A binder to this glutaredoxin from Spirochaetales faces a mixed chemical problem. The site combines nonpolar side chains with acidic residues and exposed backbone, so the binder has to cover the greasy parts without leaving polar groups buried and unpaired. The binder here is a nanobody, numbered sequentially along its chain, as is the target. Every structure and every effect on binding described below is a computed prediction, not a measurement.

Target sequence: MSVTLILNGGIKSCCSVTPTEVVKNSVRSWLPEEVELKVIDITNEPYELSGLAATAEKYFKEKVYPLVYVKDQLAMIGGVPNKKELLGMVKGEIEFGITEKDIVEAAKSLGYAE

Starting nanobody: QVQLQESGGGLVQAGGSLKLSCTASGLTSHFPAYGWFRQIARKKREFVASIFSTSGRTNYLDSVKGRFIISRDDAKNTLYLQMNSLKPEDTAVYYCAAGDGLSVTVSAESYSYWGQGTQVTVSS

Backbone model:
Amino acid sequence: MSVTLILNGGIKSCCSVTPTEVVKNSVRSWLPEEVELKVIDITNEPYELSGLAATAEKYFKEKVYPLVYVKDQLAMIGGVPNKKELLGMVKGEIEFGITEKDIVEAAKSLGYAE
Amino acid sequence: QVQLQESGGGLVQAGGSLKLSCTASGLTSHFPAYGWFRQIARKKREFVASIFSTSGRTNYLDSVKGRFIISRDDAKNTLYLQMNSLKPEDTAVYYCAAGDGLSVTVSAESYSYWGQGTQVTVSS
Repeated sequence: MSVTLILNGGIKSCCSVTPTEVVKNSVRSWLPEEVELKVIDITNEPYELSGLAATAEKYFKEKVYPLVYVKDQLAMIGGVPNKKELLGMVKGEIEFGITEKDIVEAAKSLGYAE
Repeated sequence: QVQLQESGGGLVQAGGSLKLSCTASGLTSHFPAYGWFRQIARKKREFVASIFSTSGRTNYLDSVKGRFIISRDDAKNTLYLQMNSLKPEDTAVYYCAAGDGLSVTVSAESYSYWGQGTQVTVSS
């Protein structure tokens, strides 16, 4: 049972940046101890995206971050779920599953592809 | 511009059924995710059901599981909500929504396009 966050210097909003350490501490506090949490900040360490995340990066570039994985499956692109949503995905109560077709269709509708 | 239009709302007695429809117009592309939300006055919108257009996976609010069925007809570009065994607490304005499918589909923030809403009233 695992959750992985891949960040690009924290979570950025119009008015502030939530630092990666703060994000990590918040998410750790939401999750049961038996759930492994891995947090990668690409500004602090080299990290190469693969699979669906690499496909998403081709279209969305830096806007692909944050990337969120639950049980080693890509669950969210471009944001971090709130406590209730993340726990729901970990417990299997909320269905998720981003496919390559979803990424391509989103890129077209958002103007990143033809 | 994308326009979503709900229909099928109305007044029904408890235990009855209604089928809501939501038709998209002004679109040439389909959305990866669709949802139904409902709102009782002065409360925030409540998630009801969602469907991923590619995989067909669905999510439901616990209190409607087994009573409501979300579905989609791609050929007609129409989203449906079959509501069975209606209860007075199901009374609300129901909204359809469409989004990019890249975020949590049980969250209203994940949807960029919204219908105007249709009233469903369930009397005891």

In the starting model, the nanobody's CDR3 lays L102 against target F60, I77, I103 and A106, and V104 against E85 and M89. CDR2 runs along the target loop bearing E95 and F96, while CDR1 meets the helix bearing D102 and E105. Swaps always refer to nanobody residues, and each variant is made from and compared with the running best.

## Variant 1

The pair T54S and V104L is strongly disfavored by the calculation. In the starting design, T54 in CDR2 hydrogen-bonds to target D102 and rests on K101, while V104 in CDR3 covers E85 and M89. The variant has no reliable pose, so its contacts are unknown. The longer leucine may crowd its site, but the swaps are not separated here.

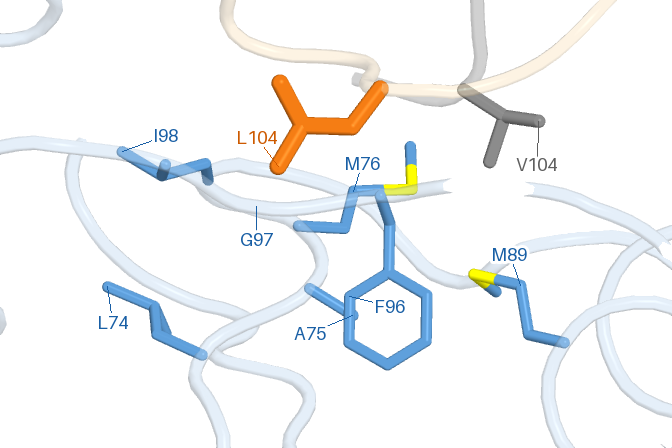
V104L, laid onto the earlier pose near target M76, M89 and F96, with the old side chain gray, the new one orange and target residues blue. Dashes in these pictures mark polar contacts in a single prediction; a bond that most other predictions lack is treated as absent in the text.

## Variant 2

With N59R and V106Q, computed binding goes down sharply. N59 in CDR2 normally hydrogen-bonds to the backbone of target E95, and V106 in CDR3 touches I94. No dependable complex emerges. Arginine may be too long for that backbone bond, and glutamine brings a polar group to a nonpolar contact.

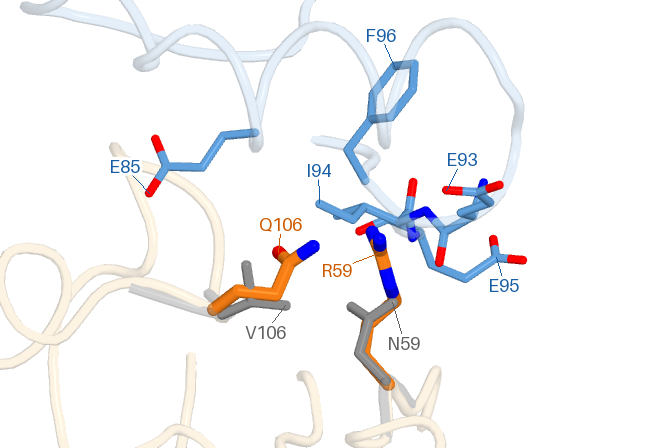
N59R and V106Q, laid onto the earlier pose near target I94, E95 and F96.

## Variant 3

Combining L102I and V104S gives a design predicted to bind much worse. Isoleucine keeps target F60 and I77 but loses I103, A106 and the backbone hydrogen bond to I77. Serine only grazes M76 and E85 and leaves M89. Small gains elsewhere do not compensate, probably because both swaps loosen the nonpolar packing of CDR3.

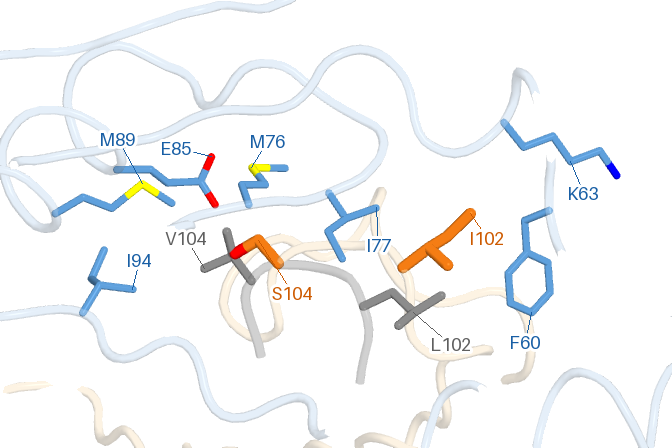
L102I and V104S with target F60, I77, E85 and M89.

## Variant 4

T54S with S103A leaves computed binding about level, and neither is kept. S54 preserves the contacts with target K101 and D102 and adds a hydrogen bond to T99. In CDR3, alanine sits on M76 as serine does, so that hydroxyl seems dispensable. The tolerance of T54S here points to V104L as the likelier problem in variant 1.

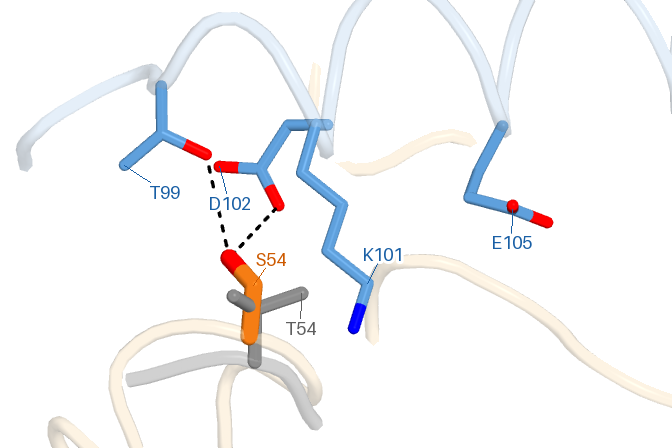
T54S with target T99, K101 and D102.

## Variant 5

N59Y plus D100I is predicted to bind far worse. The swaps remove the amide that bonds to the backbone of target E95 and a CDR3 aspartate lying against A106. Both replacements are bulkier and less polar, but without a trustworthy pose the loss cannot be assigned to either.

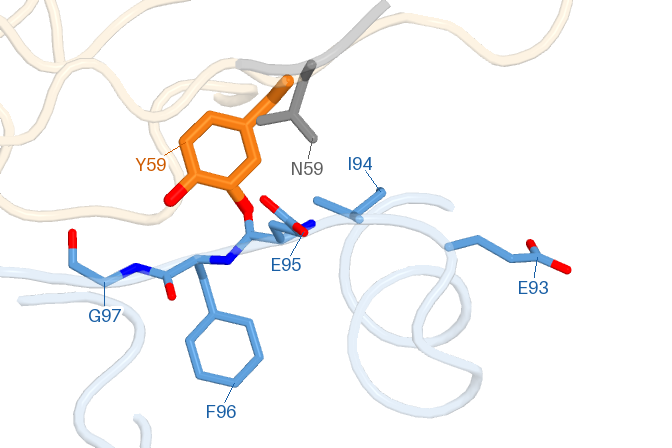
N59Y near target I94, E95 and F96.

## Variant 6

The calculation is essentially indifferent to L102F and S103K, and the running best stands. Phenylalanine retains the leucine's partners and backbone bond and also reaches target I98, while lysine still lies on M76. Elsewhere, nanobody T28 gains target S109, but S107 loses its hydrogen bond to target E85. The gains and losses may cancel.

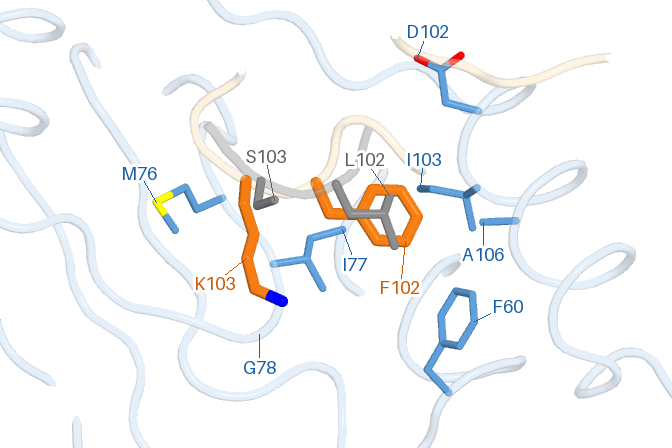
L102F and S103K with target F60, M76, I77 and I103.

## Variant 7

Computed binding falls steeply with F52L, N59D and G101R. F52 in CDR2 normally rests on target F96, and G101 in CDR3 just brushes I98. The variant cannot be placed with confidence. One plausible cause is that aspartate cannot donate asparagine's hydrogen bond and brings negative charge next to target E95.

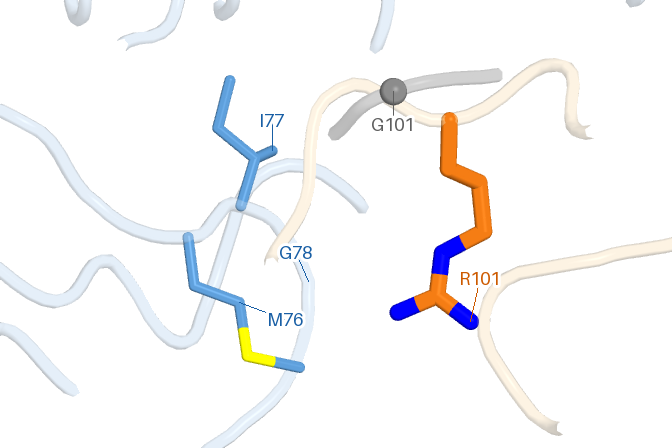
G101R, laid onto the earlier pose near target M76, I77 and G78.

## Variant 8

The calculation heavily disfavors P32F with L102Y. P32 in CDR1 lies against target D102 and E105, and L102 occupies the nonpolar patch around F60. No reliable pose remains. Since phenylalanine is tolerated at nanobody position 102, the tyrosine hydroxyl or the new ring at position 32 is a likelier cause than aromatic character at 102.

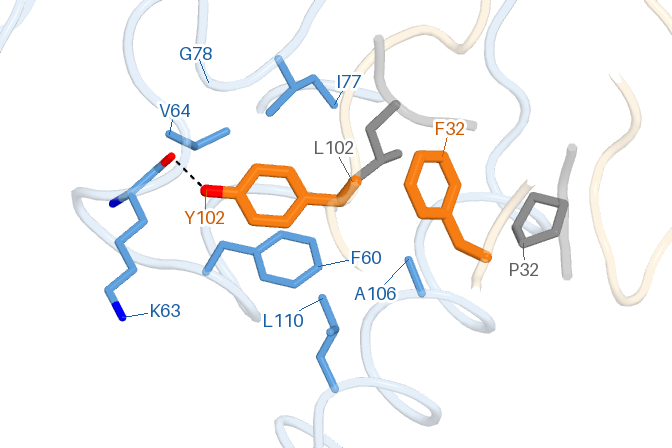
L102Y and P32F with target F60, I77, A106 and L110.

## Variant 9

F52L together with S107G is predicted to bind much worse. The first shrinks the side chain on target F96, and the second removes the CDR3 hydroxyl that bonds to E85. Glycine may also loosen the loop, although the pose is too uncertain to show this.

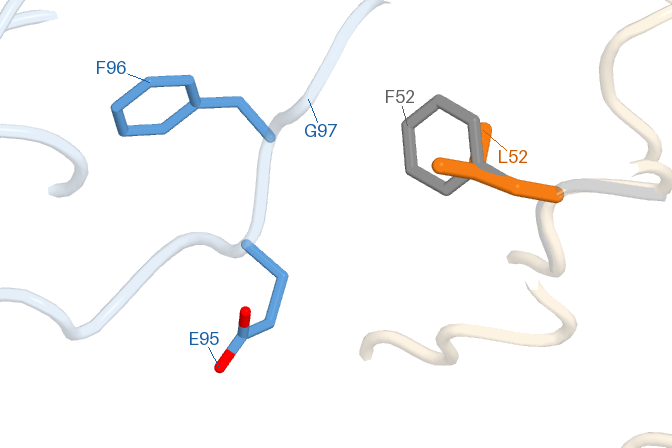
F52L, laid onto the earlier pose near target E95, F96 and G97.

## Variant 10

For F52L with T105P, computed binding goes up, and both swaps enter the running best. Leucine maintains the contact with target F96. Proline, replacing a CDR3 threonine with no steady partner, now meets the same ring and may stiffen the loop. Nanobody V104 also gains target P81 and I94. F52L is therefore acceptable in this setting, which casts suspicion on its companions in variants 7 and 9.

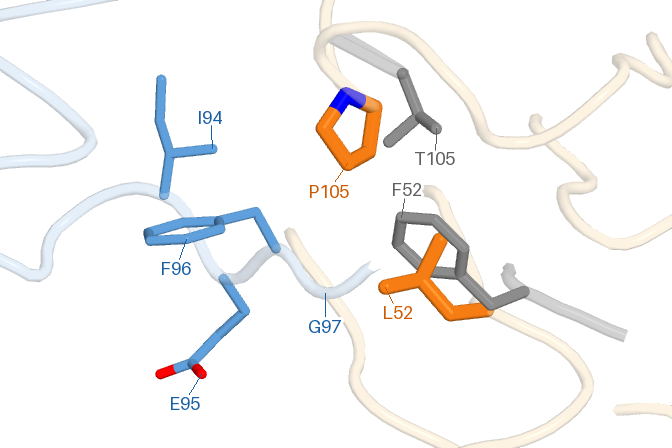
F52L and T105P around target F96.

## Variant 11

V104M and V106W send computed binding far down. V104 now nestles among target P81, E85, M89 and I94, with V106 also on I94. Both replacements are larger, and no credible pose is found. As in variant 1, the result suggests limited room around nanobody position 104.

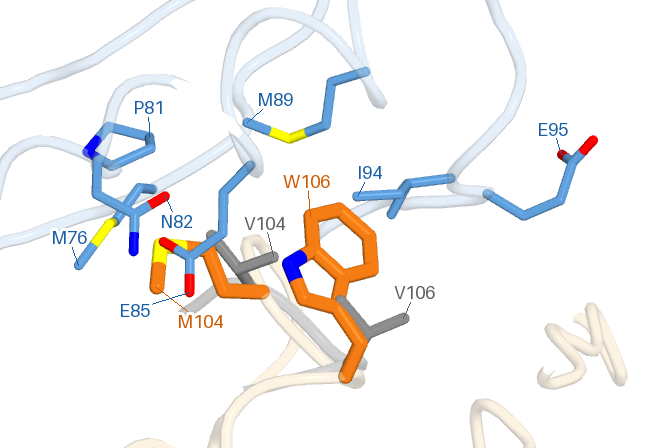
V104M and V106W, laid onto the earlier pose near target P81, E85, M89 and I94.

## Variant 12

T54S with G101K is favored by the calculation, and both are carried forward. T54 makes only marginal contact in the preceding model, whereas serine hydrogen-bonds to target T99 and D102. The new lysine has no steady partner. In CDR1, H30 gains target K101 and E105 and a hydrogen bond to D102. Because T54S also appears in a neutral variant, it cannot take sole credit.

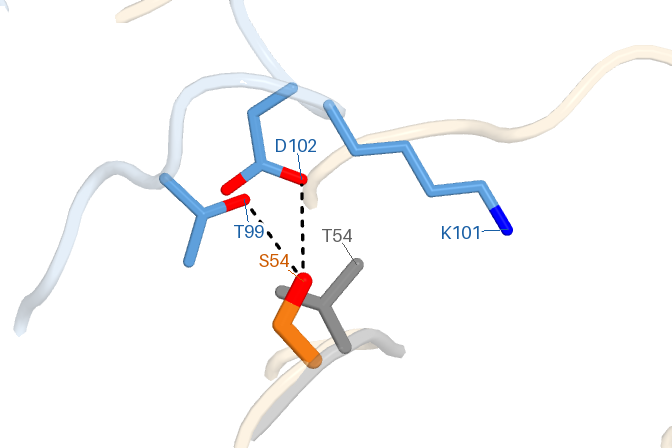
T54S beside target T99, K101 and D102.

## Variant 13

A design carrying P32Q and S103D is predicted to bind far worse. P32 lies on target D102 and S103 on M76 beforehand, and the new contacts cannot be established. Nanobody position 103 accepts alanine and lysine, so aspartate's negative charge may be unwelcome near target E85. Losing the rigid proline could matter as well.

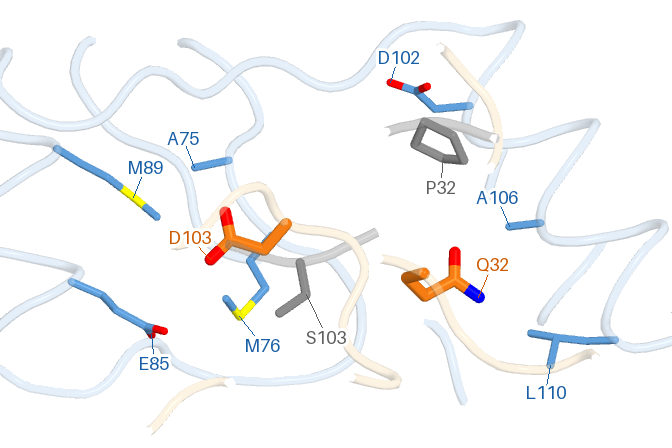
S103D and P32Q with target M76, E85, D102 and A106.

## Variant 14

With H30Y, L52Y and S110R, the nanobody is predicted to bind better, and all three swaps join the running best. Y30 keeps the histidine's hydrogen bond to target D102, lies against D102 and E105, and bonds through its backbone to S109. Y52 stays on F96. In CDR3, R110 replaces a serine with no steady contact, covering target M76 and forming a salt bridge with E85. Nanobody R57 loses a salt bridge to target E95 but bonds to the F96 backbone. The swaps' individual shares are unresolved.

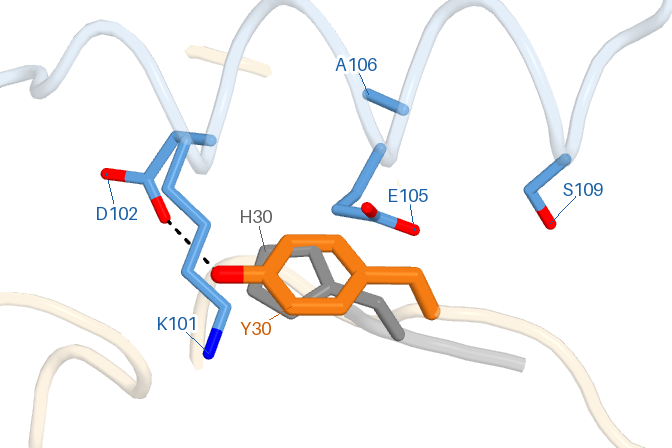
H30Y near target D102, E105 and S109, with the old binder laid onto the new pose.

## Variant 15

S55Y and N59L are strongly disfavored by the calculation. S55 in CDR2 only skims target T99, whereas N59 touches I94 and E95 and bonds to the E95 backbone. Leucine is similar in size to asparagine but cannot make that bond. No firm pose results, as with every other replacement of N59, though none is tested alone.

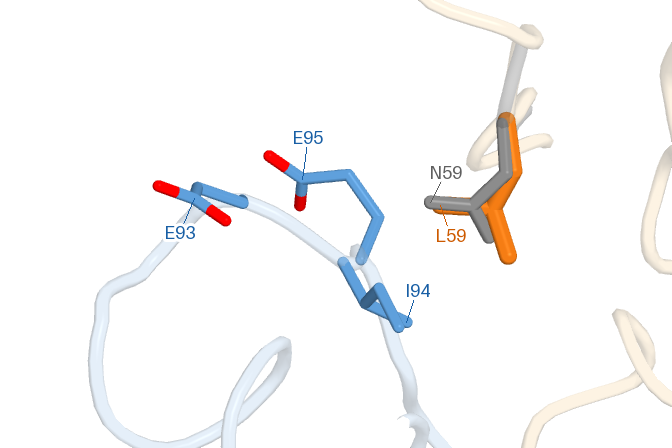
N59L, laid onto the earlier pose near target E93, I94 and E95.

## Variant 16

Computed binding drops a long way with Y30I and Y52R. Isoleucine gives up the hydrogen bonds to target D102 and S109 and hardly reaches E105. Arginine leaves F96 for a hydrogen bond to the G97 backbone and a salt bridge with D102. These new polar contacts apparently do not repay what the two tyrosines provide.

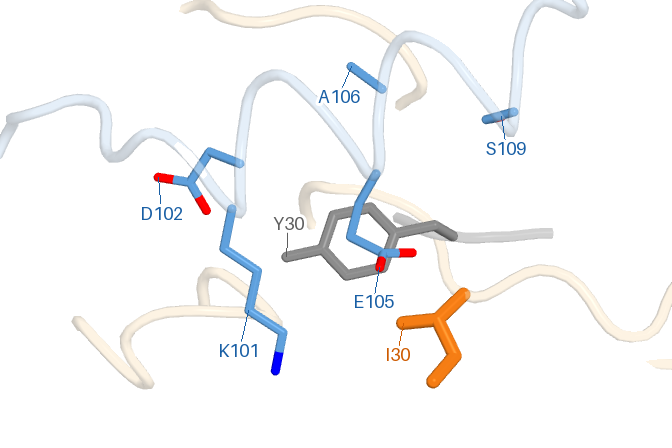
Y30I with target D102, E105 and S109.

## Variant 17

The combination of S54D, R57T and L102R is predicted to bind much worse, with no dependable pose. S54 otherwise bonds to target T99, R57 to the F96 backbone, and L102 fills the patch around F60 and I77. Aspartate would face target D102, threonine may be too short, and arginine would bring charge into a nonpolar site. Any of these could be responsible.

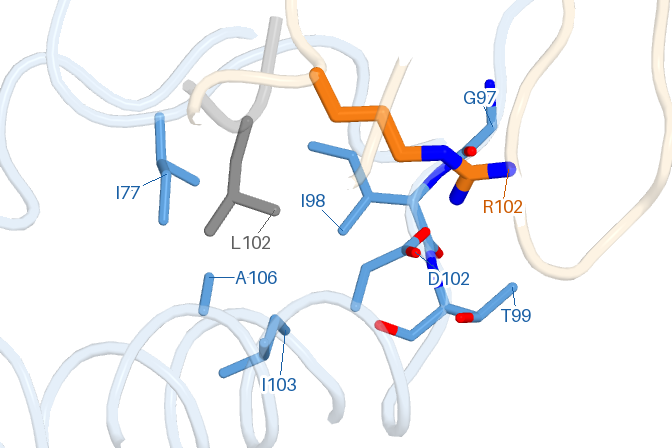
L102R, laid onto the earlier pose near target I77, I98, D102 and I103.

## Variant 18

Y30F with D100R lowers computed binding greatly. The nanobody shifts, leaving F30 away from target D102 and E105 and only grazing K84. R100 makes a backbone hydrogen bond with E95, whereas the aspartate only brushes target L110. Nanobody N59 and V104 lose target I94 and E85, respectively. Either the missing hydroxyl or the reversed charge could drive the shift.

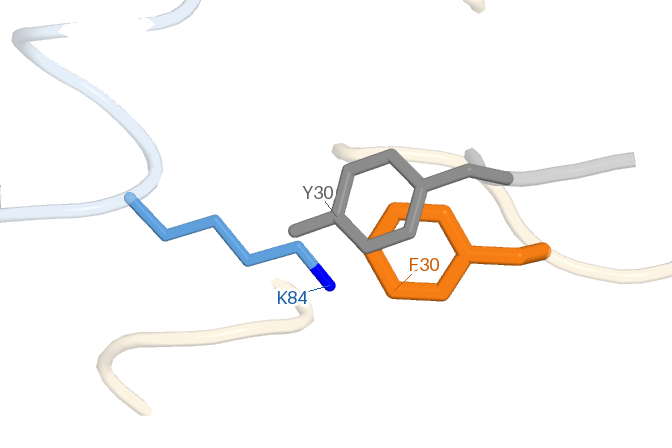
Y30F near target K84, with the old binder laid onto the new pose.

## What the target asks of a binder

The best design overall is variant 14, which differs from the start by H30Y, F52Y, T54S, G101K, T105P and S110R. It is predicted to bind far better than the starting nanobody, with a confidently modelled interface.

Final nanobody: QVQLQESGGGLVQAGGSLKLSCTASGLTSYFPAYGWFRQIARKKREFVASIYSSSGRTNYLDSVKGRFIISRDDAKNTLYLQMNSLKPEDTAVYYCAAGDKLSVPVSAERYSYWGQGTQVTVSS

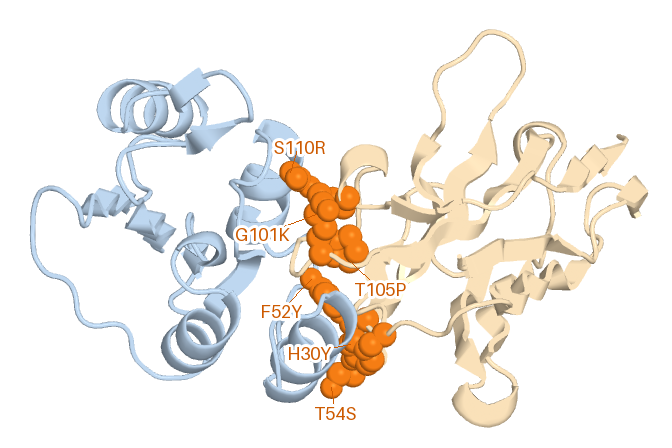
The final complex, with the target pale blue, the nanobody pale orange and side chains that differ from the start as orange spheres.

The predictions favor a nonpolar core built on CDR3. Nanobody position 102 suits leucine or phenylalanine, covering target F60, I77 and I103 while keeping the backbone bond to I77. Compact valines at 104 and 106 serve target M89 and I94. Target F96 suits an aromatic or leucine side chain at 52, and proline at 105 accompanies a predicted gain.

Around this core, the predictions favor well-placed hydrogen-bond donors: nanobody Y30 for target D102, S54 for T99, N59 and R57 for the E95 and F96 backbone, and S107 and R110 for E85. They disfavor variants that enlarge the valines, put tyrosine or arginine at 102, replace N59 or P32, or add acidic side chains near the target's carboxylates. Because the swaps are always made in combination, these preferences are inferences, best supported where the same pattern recurs.